Designing a minibinder for a MarR family regulator

A proline near the start of a helix marks this site, with arginines and small hydrophobic residues nearby. The target is a MarR family winged helix-turn-helix transcriptional regulator from Domibacillus, and the binder has 93 residues. All structures and outcomes here are a model's predictions, plausible but untested by experiment.

Target sequence: MNSLPERFQLAFQVLKRGIASSHLELEEPVTGPQLYMLHFIEEKGKCKLTQLAERLDVKPSAITVMIDRLEKSGFVNRTRDDADRRAVWAEVTEDGRGVLQRAREKQNRKIETYLTKLTPEEAEQSVKLLEKMISGEW

Starting binder: SPDKERIKTGNYEIEIPDNGIIDIKSKDNPTSEEWKSILIGFLEDVVKEGDKDIIELVIDALKWNLTKKELEPVLEILLESGDKELIKFFLNQ

Here is the predicted structure of the unmutated complex.
């Protein structure tokens, strides 16, 4: 008999994988990490490439490759810092924000497929319980 | 598995952290095309070993790190394996 933490982990992994794969429904040729990077940059307004490498826990060379591909696709602009010419900033373009919006829509549709397996009361309660679990300090 | 999965293949160690971004540990920094080739080759190796839990982790990592088009060779590998459950796993994500 599996414990509640084990049962939670198994269920959460299934949900996480299903939601995370929603990007494969996009027409744009983007990966999950690229969408995560776009989201992080947009949330900050703009980011230094060094901040991205730290946030994503990856080598700087991987960030350079990912940013170069996003820039070639028109989703990100790079600019030099006026004060420190070795610093490079990344900022999401209007087209990049469009990809983020479409990715959000696919993610929400996937989440809805899970929620519609519940009654409206169960769906409301499940969201409330999840919000309670993540609220405040742990 | 807790925070990270570490899987060794050939001259590389593949690390799958909770954020889903794969890091390949090696002396040399692979190019983008080398990264794709390494991950796909790793799938071939783990399918042969038969540990389905590890195979599923690798499939999830491939789906996270590759585009829809780049995943076409992955499906071909799974079809050639003949493992209907892995094929269903791949397609049902």
């Amino acid at each position: 008999m599996n414990s509640l933490p084990e049962r939670f982990q198994l269920a959460f992994q299934v949900l996480k994988r299903g939601i995370a794969s929603s990007h494969l429904e996009l027409e744009e040729p983007v990966t999950g990490p690229q969408l995560y990077m776009l989201h992080f940059i947009e949330e900050k307004g703009k980011c230094k490439l060094t901040q991205l490498a730290e946030r994503l826990d990856v080598k700087p060379s991987a960030i350079t490759v990912m940013i170069d591909r996003l820039e070639k696709s028109g989703f990100v602009n790079r600019t030099r810092d006026d004060a420190d010419r070795r610093a490079v900033w990344a900022e999401v373009t209007e087209d990049g924000r469009g990809v983020l919006q479409r990715a959000r829509e696919k993610q929400n549709r996937k989440i809805e497929t899970y929620l519609t397996k519940l009654t409206p009361e169960e769906a409301e309660q499940s969201v409330k319980l999840l919000e309670k679990m993540i609220s405040g300090e742990w | 598995s807790p925070d990270k999965e570490r899987i060794k293949t050939g001259n590389y160690e593949i690390e799958i952290p909770d954020n889903g971004i794969i890091d390949i540990k090696s002396k040399d920094n692979p190019t983008s095309e080398e990264w794709k080739s390494i991950l796909i080759g790793f799938l071939e190796d783990v399918v042969k070993e038969g540990d389905k839990d590890i195979i599923e982790l690798v499939i999830d990592a491939l789906k996270w790190n590759l585009t829809k088009k780049e995943l076409e060779p992955v499906l071909e590998i799974l079809l050639e394996s003949g493992d209907k459950e892995l094929i269903k796993f791949f397609l049902n994500q």

Every change is to the binder, and target residues are labelled as such. Each variant is made from and compared with the working design, the best so far.

Variant 1. Q: Loop residue N29 grazes target K59 and S61, and L71 in helix 3 packs against target L24. True or false: with N29->V and L71->K, predicted binding stays about the same?
A: False; it is worse, and the starting design stays. No reliable bound arrangement emerges. Putting a charge against a leucine may hurt, but the two changes cannot be separated.

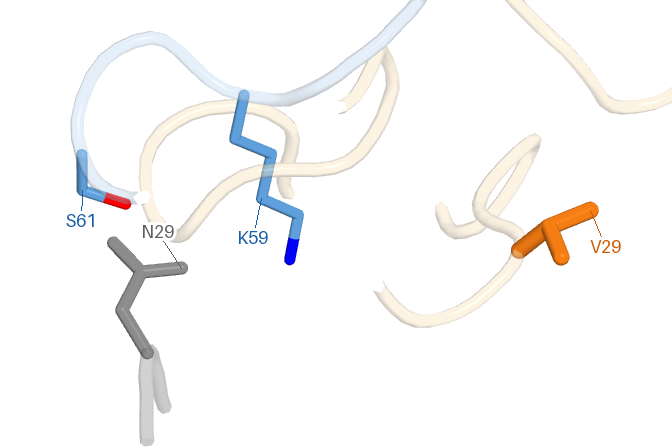
N29->V near target K59 and S61, overlaid on the earlier pose, with the old side chain gray, the new one orange and target residues blue. Each close-up shows one of several predicted models, with close polar atoms joined by dashes; the discussion ignores those that don't recur across predictions.

Variant 2. Q: D18, D23 and K68 lightly touch target K16, K59 and L24 respectively, and E70 forms a salt bridge with target R69. Would you expect D18->N, D23->A, K68->R and E70->K to destabilise the complex?
A: Yes, it is likely destabilised, so the changes are dropped. The model cannot place the binder with confidence. Removing three acids that face basic residues plausibly costs electrostatic attraction.

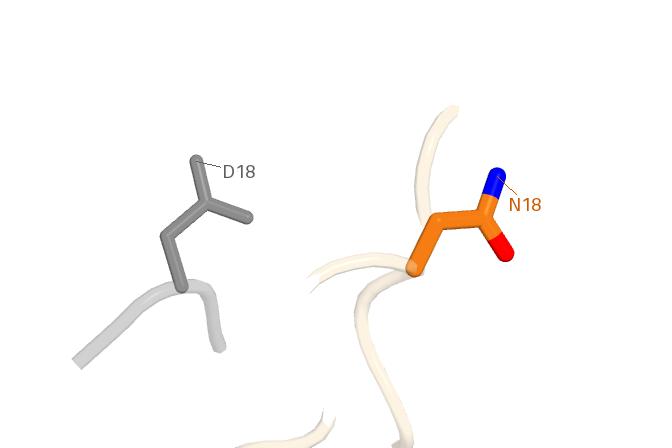
D18->N overlaid on the earlier pose, with no target residue close enough to draw.

Variant 3. Q: S32 brushes target V65 and R69, L66 brushes target H23, L24 and T31, D60 pairs with target R17, and L71 rests on target L24. Do S32->G, D60->Q, L66->V and L71->D disrupt association?
A: Yes, in the prediction, and none is kept. The binding geometry is uncertain. Neutral glutamine cannot form the salt bridge, and aspartate is a poor partner for leucine; either could contribute.

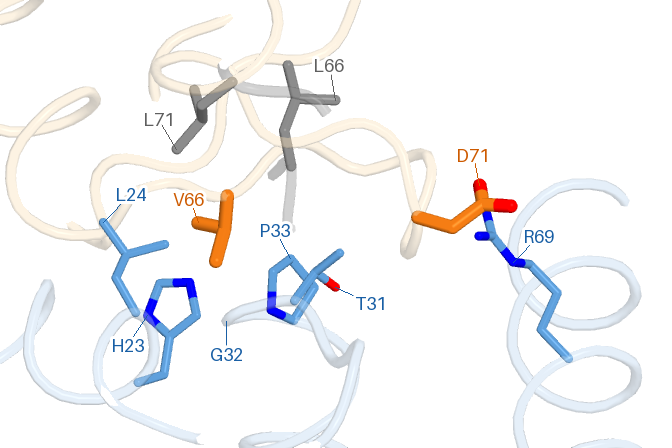
L71->D and L66->V overlaid on the earlier pose, among target H23, L24, T31, G32, P33 and R69.

Variant 4. Q: Loop residue T67 lies against target P29 and V30, N29 grazes target K59 and S61, and S26 and E80 make no lasting contact. Good or bad for binding: S26->T, N29->D, T67->F and E80->A?
A: Bad, by prediction, so the working design stands. Phenylalanine might seem suited to proline and valine, but without a dependable model of this complex, the loss has no clear source.

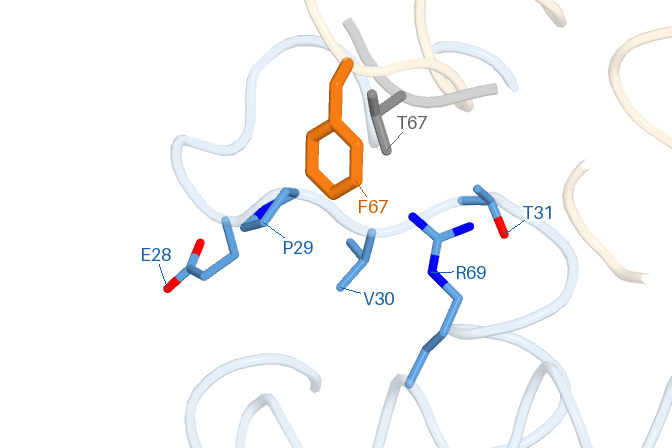
T67->F overlaid on the earlier pose, beside target E28, P29, V30, T31 and R69.

Variant 5. Q: In helix 2, D60 pairs with target R17, K63 contacts target H23 and L24, and W64 covers target A20, G32 and P33. T67 meets target P29 and V30. Are D60->W, K63->L, W64->Q and T67->I a good idea or a bad one?
A: A bad one; predicted binding drops and they are discarded. No trustworthy pose results, perhaps because a salt bridge and a broad aromatic surface vanish together.

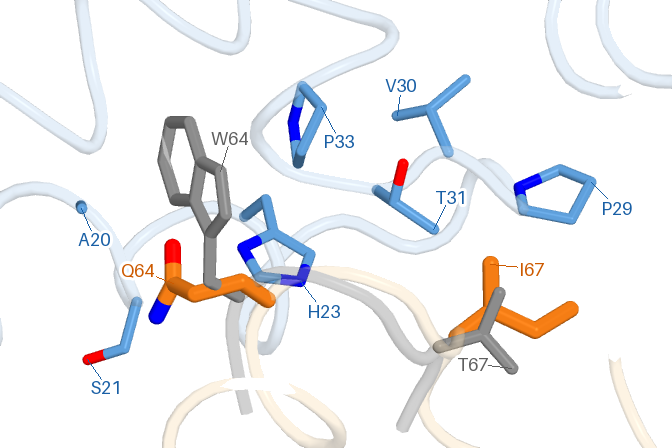
W64->Q and T67->I with target A20, S21, H23, P29, V30, T31 and P33.

Variant 6. Q: N19 hydrogen-bonds to the backbone of target L56, D23 grazes target K59, W35 has no regular contact, and T67 meets target P29 and V30. Do N19->Y, D23->V, W35->Y and T67->Y make a weaker binder?
A: No, a stronger one is predicted, and it becomes the working design. Y67 keeps the old contacts, adds target T31, Q34 and R69, and hydrogen-bonds to the last two. Y19 now leans on target K16, V23 and Y35 make no steady contact, and E70 loses its salt bridge. A ring with a polar tip seems well suited to the mixed surface at 67, though all four changes share the result.

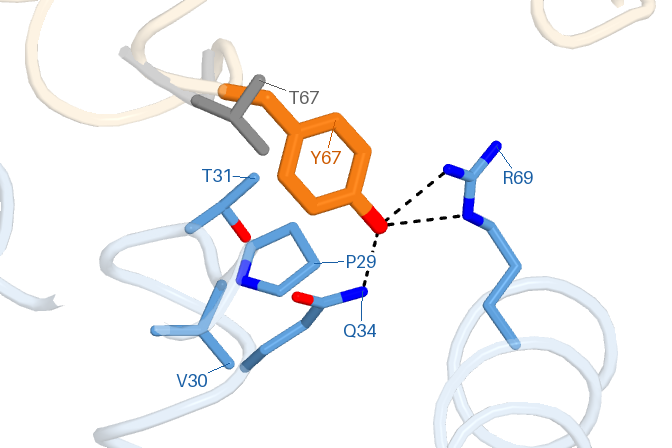
T67->Y with target P29, V30, T31, Q34 and R69.

Variant 7. Q: L43 in helix 1 has no steady target contact, while W64 covers target A20, H23, G32 and P33. True or false: with L43->F and W64->Y, predicted binding stays about the same?
A: False; it is far better, and both changes carry forward. Y64 loses target H23 but keeps the rest, including a backbone hydrogen bond with target G32. F43 makes no steady contact, while S32 engages target R69 and Y35 reaches target V65. The binder may seat better, but the contacts do not reveal which change is responsible.

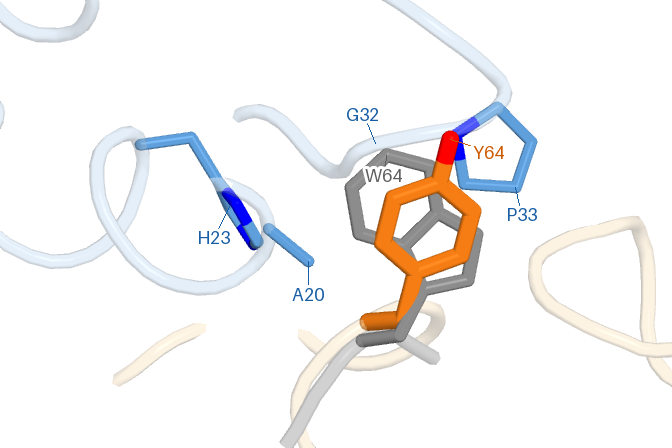
W64->Y with target A20, H23, G32 and P33.

Variant 8. Q: Y19 rests on target K16 and A20, and Y67 spans target P29, V30, T31, Q34 and R69. Would you expect Y19->E and Y67->W to destabilise the complex?
A: Yes, it is likely much less stable, and both tyrosines stay. The model finds no convincing placement. Glutamate gives up ring packing, and tryptophan is bulkier and lacks the hydroxyl; either might matter.

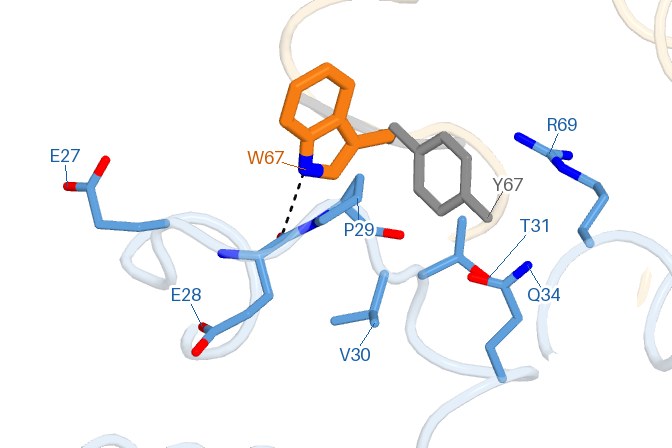
Y67->W with target E27, E28, P29, V30, T31, Q34 and R69.

Variant 9. Q: Loop residue I21 touches target P33 and M66. K68 in helix 3 lies along target L24 and hydrogen-bonds to its backbone. Do I21->F and K68->F disrupt association?
A: Yes, modelled association weakens, and neither is kept. F21 adds target A62 and V65, but Y35 loses target M66, and F68 packs without the hydrogen bond. Those losses may outweigh the extra hydrophobic contact.

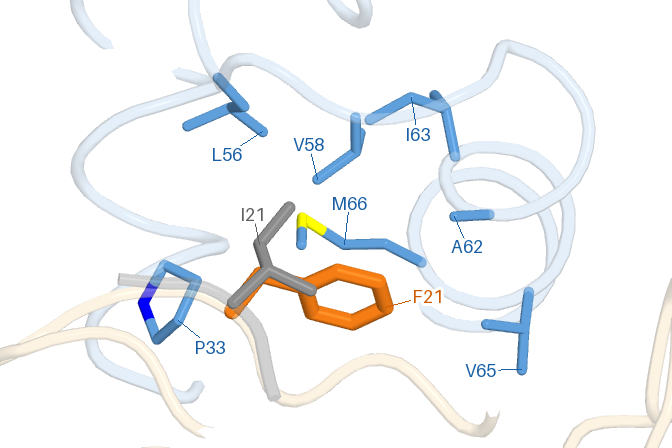
I21->F with target P33, L56, V58, A62, I63, V65 and M66.

Variant 10. Q: N29 skims target S61, K36 target R69, and L66 target L24 and T31, while K68 holds target L24. Good or bad for binding: N29->E, K36->E, L66->V and K68->I?
A: Very bad, in the prediction, so the working design is unchanged. The pose becomes unreliable. Isoleucine cannot supply lysine's side-chain hydrogen bond, which is one possible cause among several.

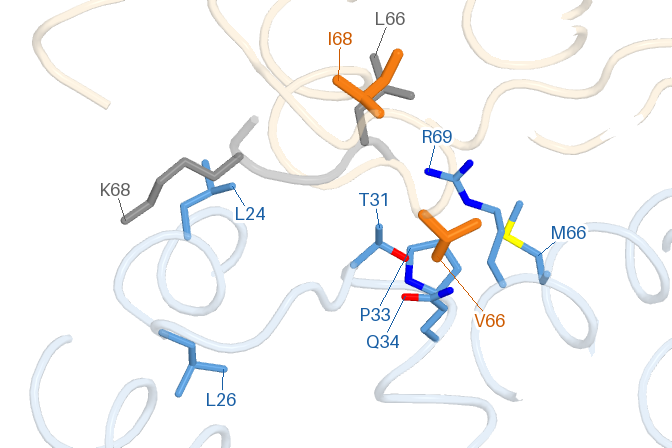
L66->V and K68->I overlaid on the earlier pose, near target L24, L26, T31, P33, Q34, M66 and R69.

Variant 11. Q: K36, L66 and K68 sit as just described, and F89 in helix 4 contacts target R17 through packing and a backbone hydrogen bond. Are K36->E, L66->T, K68->M and F89->Y a good idea or a bad one?
A: A bad one; predicted binding drops sharply and they are set aside. No firm pose emerges. As in variant 10, an acid near target R69 does not rescue a design that has lost L66 and K68.

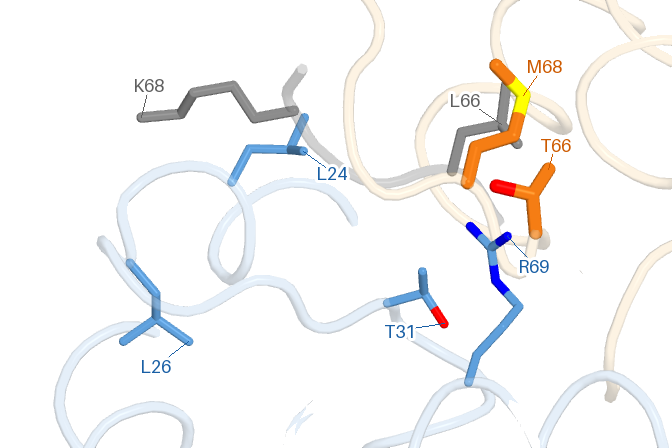
L66->T and K68->M overlaid on the earlier pose, near target L24, L26, T31 and R69.

Variant 12. Q: D60 forms a salt bridge with target R17, and Y67 stretches from target P29 to target R69, hydrogen-bonding to target Q34. Do D60->P and Y67->H make a weaker binder?
A: Yes, a far weaker one is predicted, and it is dropped. P60 touches target R17 without pairing charges, and H67 retains only target P29 and V30. Histidine is probably too short, and proline may also strain helix 2.

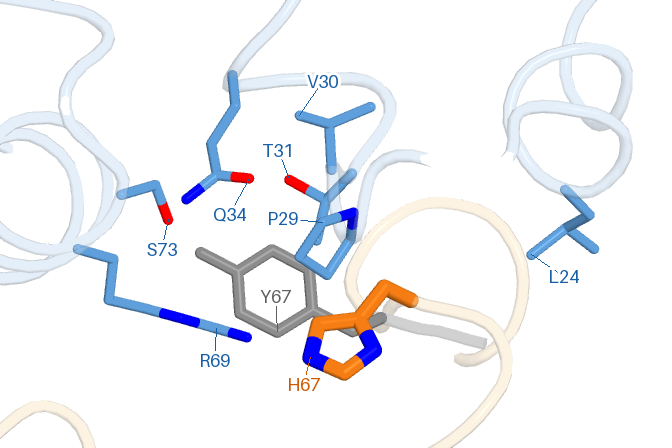
Y67->H with target L24, P29, V30, T31, Q34, R69 and S73.

Variant 13. Q: I21 touches target P33 and M66, and loop residue K25 sits near the like charge of target K59. True or false: with I21->M and K25->L, predicted binding stays about the same?
A: False; it is better, giving a new working design. M21 adds target V58 and A62, V23 also reaches target A62, and L25 makes no steady contact. Flexible methionine may fit this hydrophobic patch well, and removing a repulsion may help too.

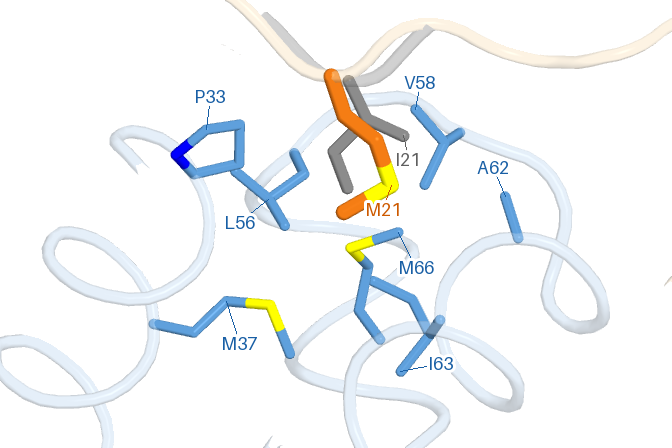
I21->M with target P33, M37, L56, V58, A62, I63 and M66.

Variant 14. Q: K4 in strand 1 forms a salt bridge and a hydrogen bond with target D57, and N29 skims target S61. Would you expect K4->R and N29->W to destabilise the complex?
A: Yes, it is likely greatly destabilised, so neither stays. R4 only grazes target L56. W29 presses on target S61 and A62, while V23 loses target V58 and A62, and D28 loses its salt bridge with target K59. The large ring may push this loop away.

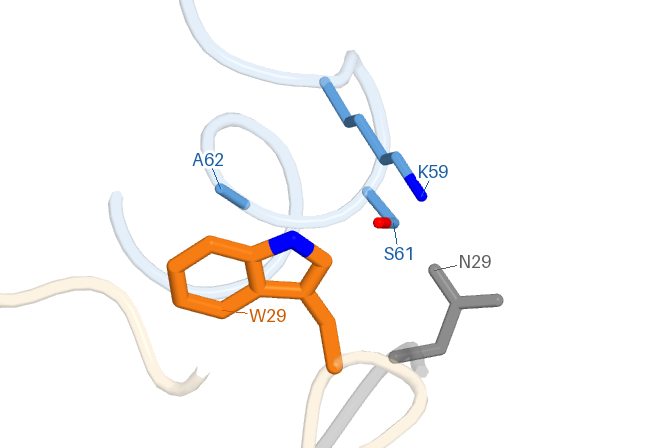
N29->W with target K59, S61 and A62.

Variant 15. Q: K63 packs against target L24, makes a backbone hydrogen bond to target H23, and lies near positively charged target R17. K68 both packs against and hydrogen-bonds to target L24. Do K63->Y and K68->N disrupt association?
A: Yes, computed association suffers, and both lysines stay. Y63 removes the repulsion and keeps the other contacts. N68 keeps the hydrogen bond but not the packing, and L71 also loses target L24. Thinner cover over that leucine may explain the result.

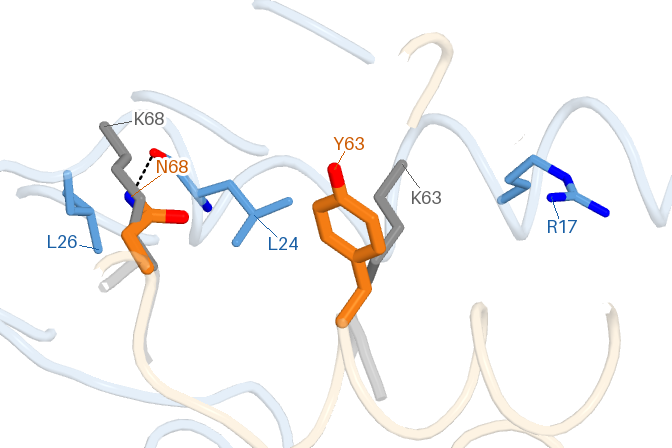
K63->Y and K68->N with target R17, L24 and L26.

Variant 16. Q: Y64 covers target A20, G32 and P33, and Q93 makes a backbone hydrogen bond to target K110. Good or bad for binding: Y64->A and Q93->H?
A: Bad, by prediction, and neither is kept. A64 only brushes its surroundings and loses the hydrogen bond with target G32, while H93 shifts to target R17. A methyl group probably cannot fill the space the ring occupied.

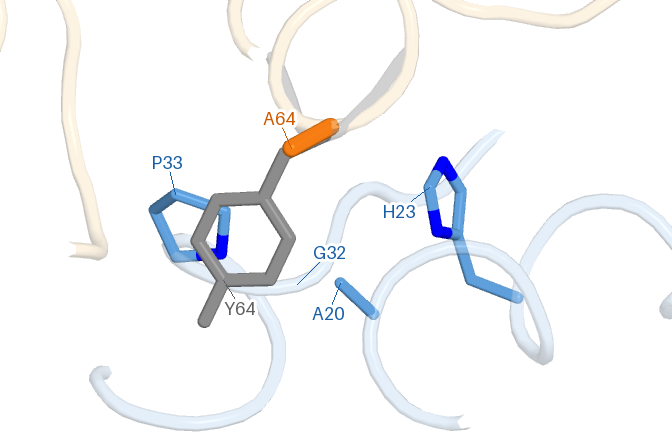
Y64->A with target A20, H23, G32 and P33.

The best design is variant 13, predicted to bind far better than the start and with a confidently modelled interface. It carries N19->Y, I21->M, D23->V, K25->L, W35->Y, L43->F, W64->Y and T67->Y.

Final binder: SPDKERIKTGNYEIEIPDYGMIVILSKDNPTSEEYKSILIGFFEDVVKEGDKDIIELVIDALKYNLYKKELEPVLEILLESGDKELIKFFLNQ

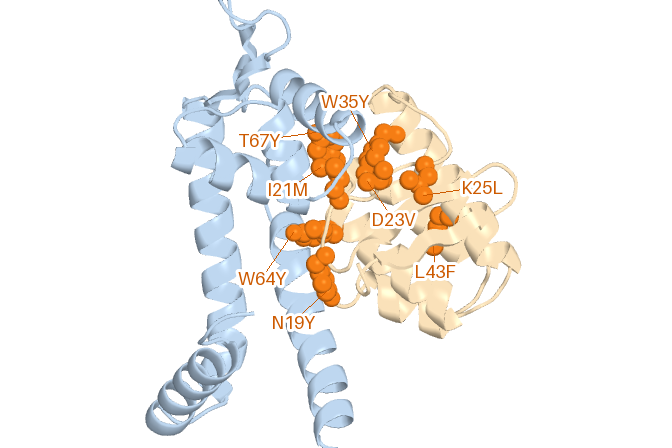
The final complex, with the target pale blue, the binder pale orange and side chains that differ from the start as orange spheres.

Because every variant combines changes, preferences at single positions are inferences. The predictions favor tyrosine at binder position 64, over target A20, G32 and P33, and at 67, where it both packs and hydrogen-bonds to target Q34. They favor M21, V23 and Y35 on the hydrophobic patch of target V58, A62, V65 and M66, and Y19 against target K16. Target L24 appears best served by K63, L71 and K68, which offers both a long chain and a hydrogen-bond donor. Complementary charges complete the interface: binder D18, D28, D60 and E70 pair with target K16, K59, R17 and R69 respectively, and binder K4 with target D57.

The predictions argue against losing the ring at 64, replacing Y67 or K68, removing the acid at 60, placing a charge at 71, or adding a bulky ring at 29.